User: The target is an ABM domain-containing protein from Bacteroidales.

Target sequence: MIVITRNMKVAKDFTNRVIEDLSHPSAVSKAEGFIRRDVLINRDAEDFDIIKMIIYWENKESLTKWHGSKEHQQGHIERHKQQKESGKEPINRKALNLTIEEYEVVYSLLAE

Starting nanobody, numbered sequentially: EVQLVESGGGLVQPGRSLTLSCAASGFISKLYTIGWYRQAPGKQRELVAAIIFGGPFYIDSVRGRFTISRDNAKNSIYLQMNSLRPEDTALYYCARDSDDDLVLDDDLYWGQGTQVTVSS

Co-folded model of the target and the binder:
């Protein structure tokens, strides 16, 4: 089991735009080996929010298969089309302060 | 700001080989997906090959014929294209692939492209 983290630090007036764009149904929910995806927020700081997306996959092979899938690419094309039609500007990557990390899950304690 | 420069395209006969190169001007983390796309006249741009989390990906029509590789020391990505076919004729782009739900301003940053034409 692997975990991908996408960690963002955004200005407070930008937070709602980022959360809205991340909080949509995705074809990834039907992908083989996909387990779970959460969008987390910490609002404690005055001038910025921290947004973290945590993505659980059974293994790296399943993640790699999803990245190369037709469904993934079709979703990417459709998001760009919808955004162009909406008139919204693309999100500036530097404004996200995005970092991405990969972890191996070595232990899990589950509720009974 | 990352600039991507493609090169290595040309006119070749069927069954011949070409090597495409993509030089990046800025740091490309191994955690980002970067790949080769192509667009034939009148068709949508399609992913051809990518380097995804430590491994290569290929679409079915090129698997076994094309090889993607990365040279981190040169900050460059290569596409070795063997056994070229007329249907491989397209403008080839090197780009960073976004795999999230966000549409980012650098998702629209494509290289200038390099033309590959496969004909008799």
């Amino acid at each position: 089991m692997i975990v991908i983290t996408r960690n963002m630090k955004v200005a407070k007036d930008f937070t709602n735009r980022v959360i809205e764009d991340l909080s949509h149904p995705s074809a990834v929910s039907k992908a083989e080996g996909f387990i779970r995806r959460d969008v987390l927020i910490n609002r404690d700081a005055e001038d910025f929010d921290i947004i973290k997306m945590i993505i659980y996959w059974e293994n790296k092979e399943s993640l790699t298969k999803w990245h190369g899938s037709k469904e993934h690419q079709q979703g990417h094309i459709e998001r760009h089309k919808q955004q162009k039609e909406s008139g919204k500007e693309p999100i500036n990557r530097k404004a996200l302060n995005l970092t991405i990390e990969e972890y191996e899950v070595v232990y899990s304690l589950l509720a009974e | 700001e990352v600039q991507l420069v493609e090169s290595g395209g040309g006119l070749v006969q069927p069954g011949r080989s070409l090597t495409l190169s993509c030089a990046a001007s800025g740091f490309i983390s191994k955690l980002y997906t970067i790949g080769w796309y192509r667009q034939a006249p009148g068709k949508q741009r399609e992913l051809v090959a990518a380097i995804i989390f430590g491994g290569p990906f290929y679409i079915d029509s090129v698997r076994g014929r094309f090889t993607i590789s990365r040279d981190n020391a040169k900050n460059s990505i290569y596409l070795q294209m063997n056994s070229l076919r007329p249907e491989d004729t397209a403008l080839y782009y090197c780009a960073r692939d976004s795999d999230d739900d966000l549409v980012l301003d650098d998702d629209l940053y494509w290289g200038q492209g390099t033309q590959v034409t496969v004909s008799s």

Expert: All structures and binding outcomes here are computed, not measured.

User: What does R96Y/S98H/D100Q do in CDR3?

Expert: It is expected to hurt binding. The edits remove a possible repulsion between binder R96 and target R93, but also D100's salt bridge to target R6, and they enlarge the side chain beside target H76. The mutant has no reliable modelled pose, so the cause stays uncertain.

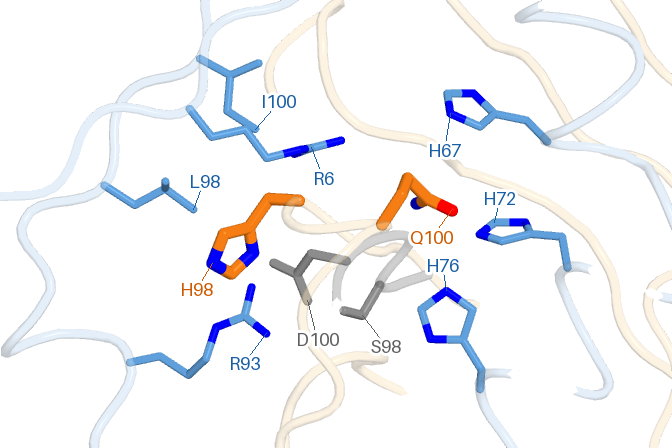
D100Q and S98H are shown near target R6, H72 and H76, with old side chains gray, new ones orange and target residues blue. Throughout, dashed lines are the polar contacts of just the one model drawn; the text goes by what most predictions agree on, which may be fewer bonds.

User: What about Y32K/F53Y, in CDR1 and CDR2?

Expert: That is a predicted gain, making it the best design so far. Binder position 32 trades packing on target R93 for I100. Y53 keeps phenylalanine's contacts with target I4, L63 and K60 and also reaches H67 and I100, while binder L31 leaves I100. Broader coverage of this largely nonpolar patch may help, though neither edit is isolated.

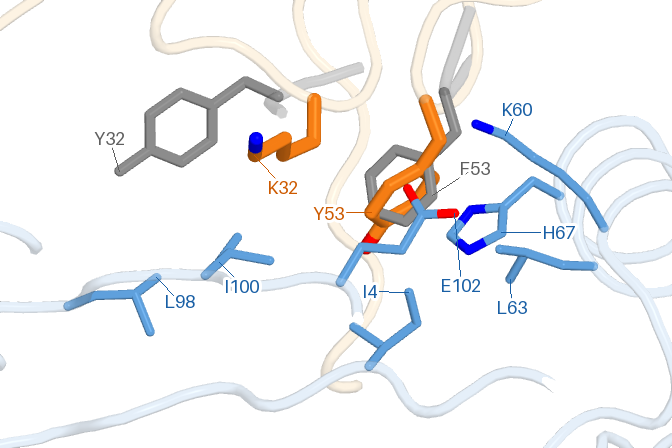
F53Y and Y32K appear with target I4, L63, H67 and I100.

User: Building on that, how does Y53F/S98N/D105T fare?

Expert: It gives a large predicted loss, with no dependable pose. Before the edits, CDR3's S98 hydrogen-bonds with target H72 and H76, and D105 with the target's I91–R93 loop. Asparagine and branched threonine may fit these sites poorly, but their effects cannot be separated from that of removing Y53's hydroxyl.

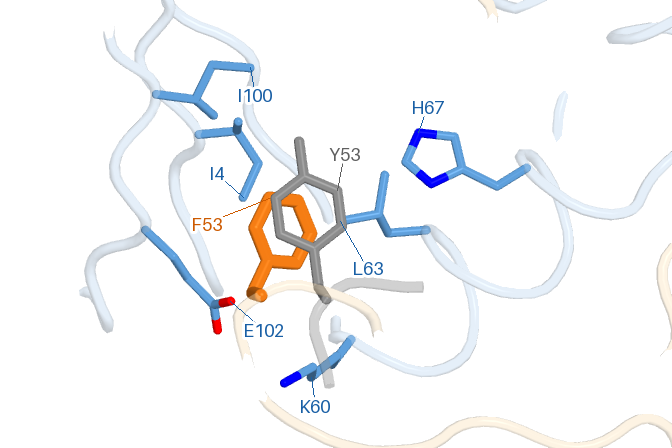
Y53F is shown beside target I4, L63, H67 and I100.

User: And K32H/L102I?

Expert: This mutant is predicted to bind more weakly. H32 still rests on target I100, and I102 in CDR3 keeps leucine's contacts with target D21 and L22 while adding I91. The contacts do not explain the loss.

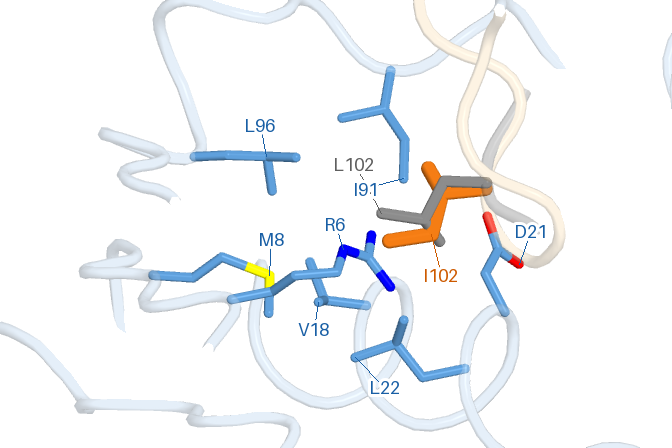
L102I appears among target D21, L22 and I91.

User: What happens with I52T/Y53M in CDR2?

Expert: The pair is predicted to diminish binding, and its placement is uncertain. Binder I52 had packed against target T64 and H67, next to Y53's ring. Making one position more polar and the other flexible and nonaromatic plausibly loosens that packing.

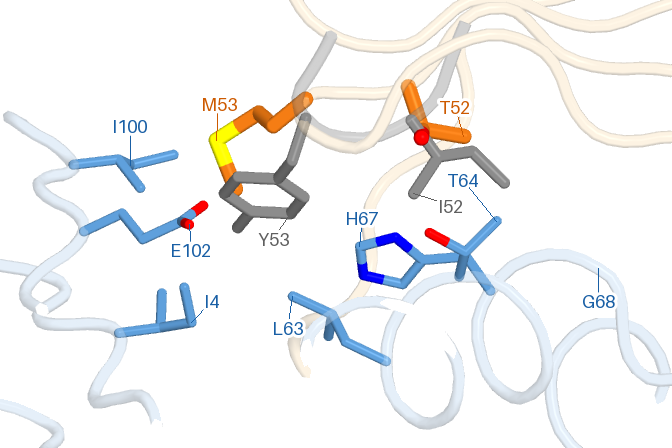
I52T and Y53M are drawn with target I4, L63, T64 and H67.

User: How about T33G/L102I?

Expert: A large loss is predicted, without a trustworthy pose. CDR1's T33 only grazes target H67, so glycine might act by making the loop floppier. L102I again shifts a side-chain branch beside target D21 and L22, and may share the blame.

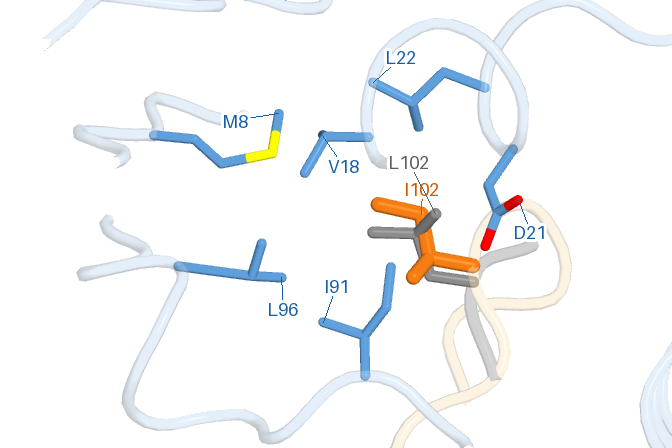
L102I is shown near target V18, D21 and L22.

User: What does G55T/S98T do?

Expert: It is predicted to boost binding and is carried forward. In CDR2, T55 packs on target T64, where glycine made no lasting contact. T98 still touches and hydrogen-bonds to target H76, although binder D97 loses its bond to target H72. The added packing at 55 is a plausible contributor.

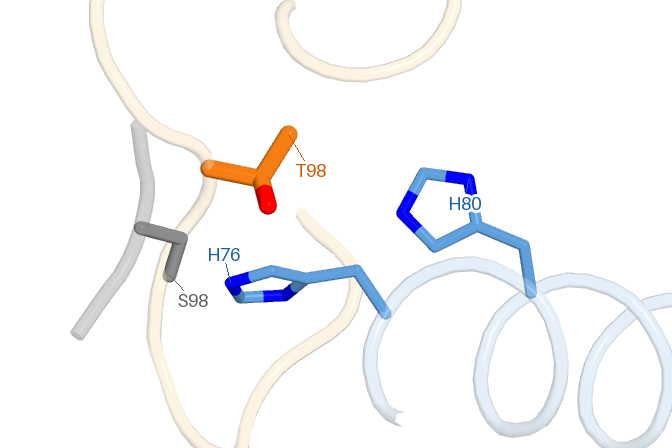
S98T appears beside target H76 and H80.

User: And I52V/Y53F/T98S on top of that?

Expert: This mutant is predicted to bind more tightly and becomes the best design so far. The smaller V52 still reaches target T64 and H67. F53 exchanges target H67 for E102 while keeping I4, L63 and I100, so the hydroxyl appears dispensable. S98 stays on target H76, and binder D97 regains target H72. Other CDR3 contacts disappear, leaving no clear single cause.

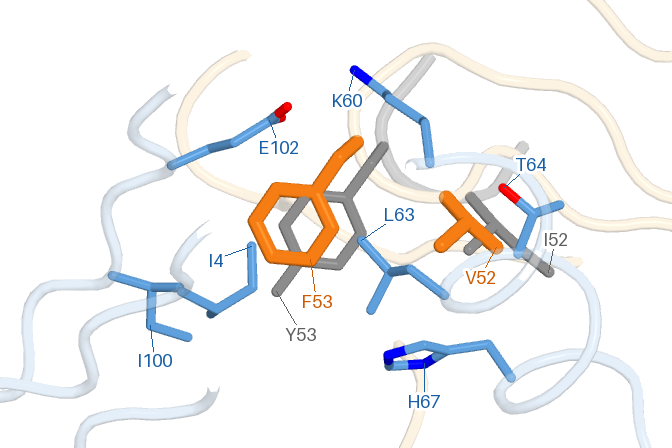
I52V and Y53F are shown with target I4, L63, T64, H67 and E102.

User: What about R96W/D105K?

Expert: It is expected to hurt badly. W96 still packs on target R93, without arginine's like charge. K105, however, retains only the backbone pairing with target I91, losing aspartate's contacts with P90, N92 and R93. A long, positive side chain probably suits this basic loop poorly, though tryptophan may contribute.

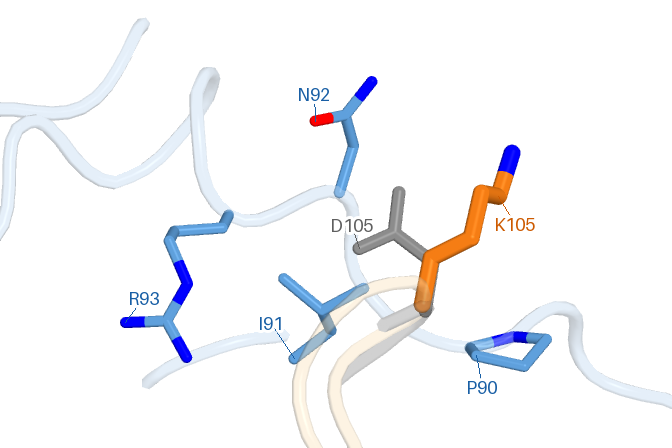
D105K is drawn against target P90, I91, N92 and R93.

User: How does K32R/S98F/L108D compare?

Expert: Predicted binding is much weaker. R32 adds a hydrogen bond to the backbone of target I100, but F98 loses the backbone bond with target H76. In CDR3, D108 only brushes target H80 and K84, whereas leucine lay against H80 and P90. Bulk at 98 and lost nonpolar packing at 108 could both matter.

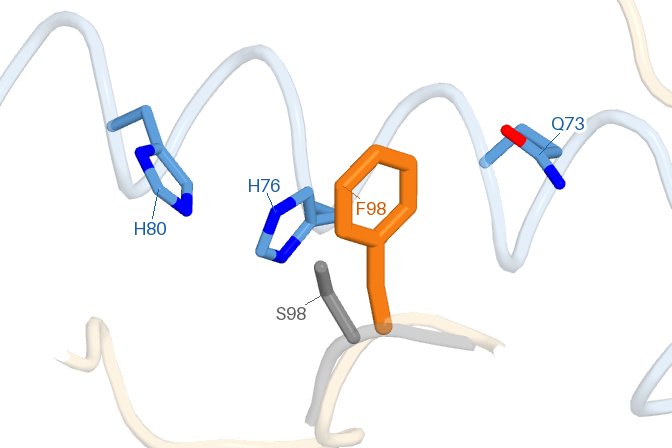
S98F appears near target Q73, H76 and H80.

User: And T55R/D105N?

Expert: Predicted binding is essentially unchanged, so neither edit is kept. R55 gains a salt bridge to target E102 and a hydrogen bond to T64, but approaches positive K60, which loses its bond with binder F53. N105 preserves most of aspartate's loop contacts, apart from the hydrogen bond to target N92. Shape may matter more than charge at 105, unless the edits offset each other.

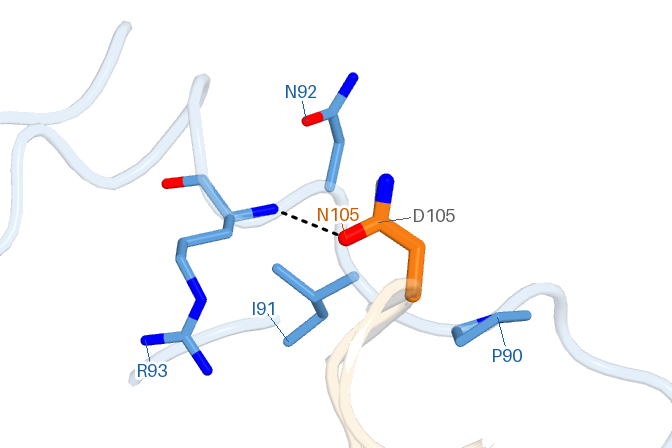
D105N is shown along target P90, I91, N92 and R93.

User: What does T33I/F53I/S98G do?

Expert: It brings a large predicted loss. I33 keeps threonine's contact with target H67, but I53 no longer reaches target L63 or E102, and G98 bonds with target H76 without packing on it. The smaller side chains at 53 and 98 may leave the interface underfilled.

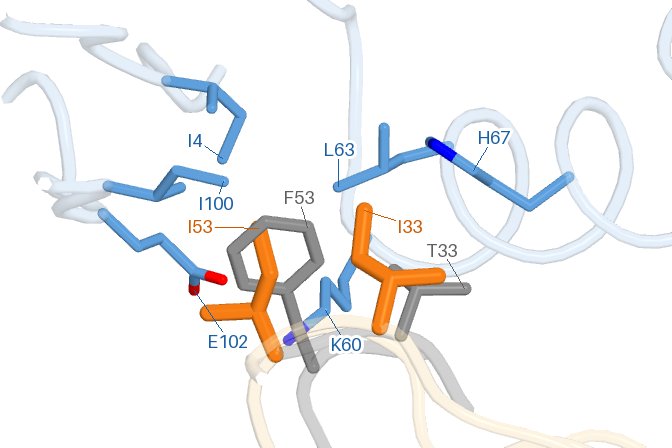
F53I and T33I appear with target I4, L63, H67 and I100.

User: How about L104K/L108F in CDR3?

Expert: These edits are expected to hurt. Binder L104 lay against target I91, R93 and L96; lysine loses I91 and brings positive charge near R6 and R93, probably an unfavorable exchange. F108 keeps target H80 but gives up P90.

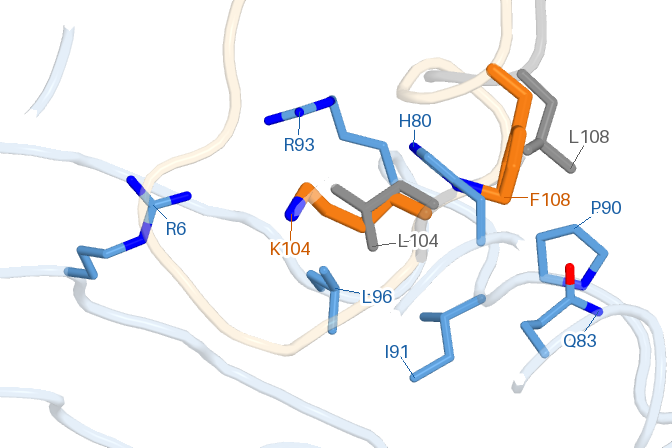
L104K and L108F are drawn among target R6, H80, P90, I91 and R93.

User: And D99Y/L102W/D107Y?

Expert: This mutant is predicted to bind far more weakly, and no convincing pose emerges. It removes the charges behind two CDR3 salt bridges, D99 to target R6 and D107 to target R93. Tryptophan may also be too large for leucine's place beside target D21 and L22.

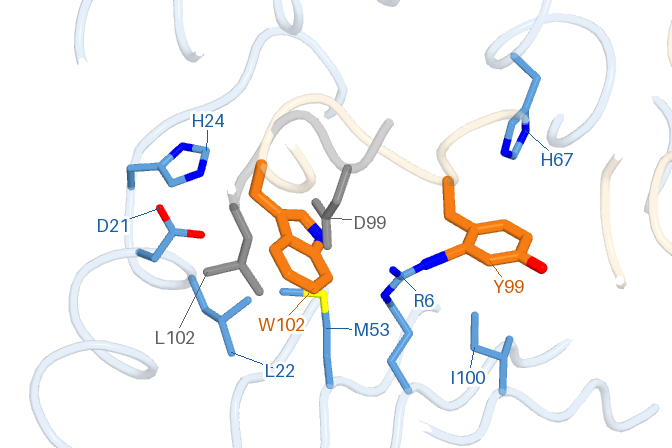
L102W and D99Y are shown near target R6, D21 and L22.

User: What happens with S98F/L104F?

Expert: The result is a predicted loss. F104 retains leucine's partners. F98 packs on target H76, but its backbone bond shifts to H72, and binder D97 loses its bond to H76. The ring at 98 may disturb this polar network.

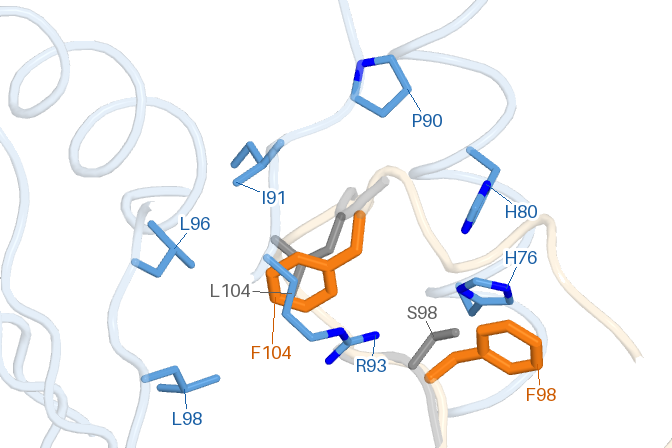
L104F and S98F appear with target H76, I91, R93 and L96.

User: What about T33G/S98F?

Expert: It is predicted to diminish binding sharply. G33 gives up target H67. F98 touches target Q73 and H76, while binder framework residues Q44 and L47 lose target I77 and Q73, respectively. Every mutant containing T33G or S98F fares worse, though neither edit appears alone.

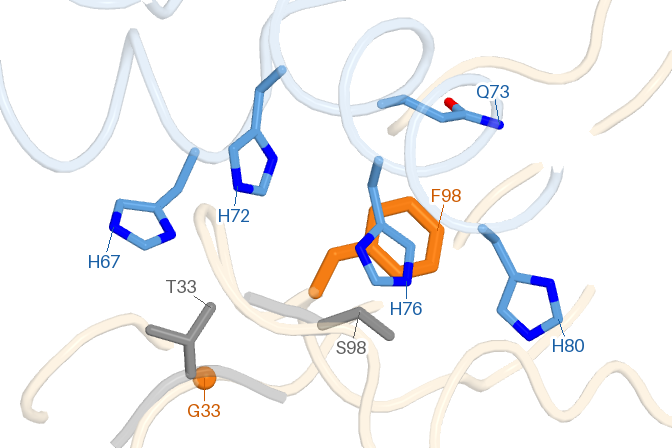
S98F and T33G are drawn beside target H67, Q73 and H76.

User: Which design is best overall?

Expert: The one carrying Y32K/I52V/G55T, a large predicted gain over the start, with a confidently modelled interface. Binder positions 53 and 98 are back to their starting residues.

Its sequence: EVQLVESGGGLVQPGRSLTLSCAASGFISKLKTIGWYRQAPGKQRELVAAIVFGTPFYIDSVRGRFTISRDNAKNSIYLQMNSLRPEDTALYYCARDSDDDLVLDDDLYWGQGTQVTVSS

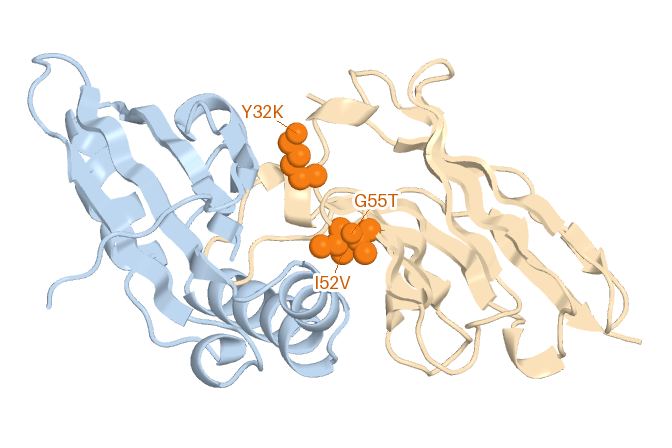
The whole complex shows the target in pale blue and the binder in pale orange, with side chains that differ from the start as orange spheres.

User: What does this target want from a binder?

Expert: The predictions favor an acidic CDR3, with D99 facing target R6, D101 facing R37, and D106 and D107 facing R93. Aliphatic L102, V103, L104 and L108 supply packing, while V103 and an aspartate, or perhaps asparagine, at 105 pair with the backbone of target I91. Beside the target's histidines, they favor D97 and a small hydroxyl side chain at 98.

In CDR1 and CDR2, they favor an aromatic ring at 53 against target I4, L63 and I100, K32 on I100, and compact branched residues at 33, 52 and 55 along target T64 and H67. They disfavor glycine at 33, bulk or glycine at 98, lysine at 104 or 105, and removal of the salt-bridging aspartates, although each of these lessons rests on combined edits.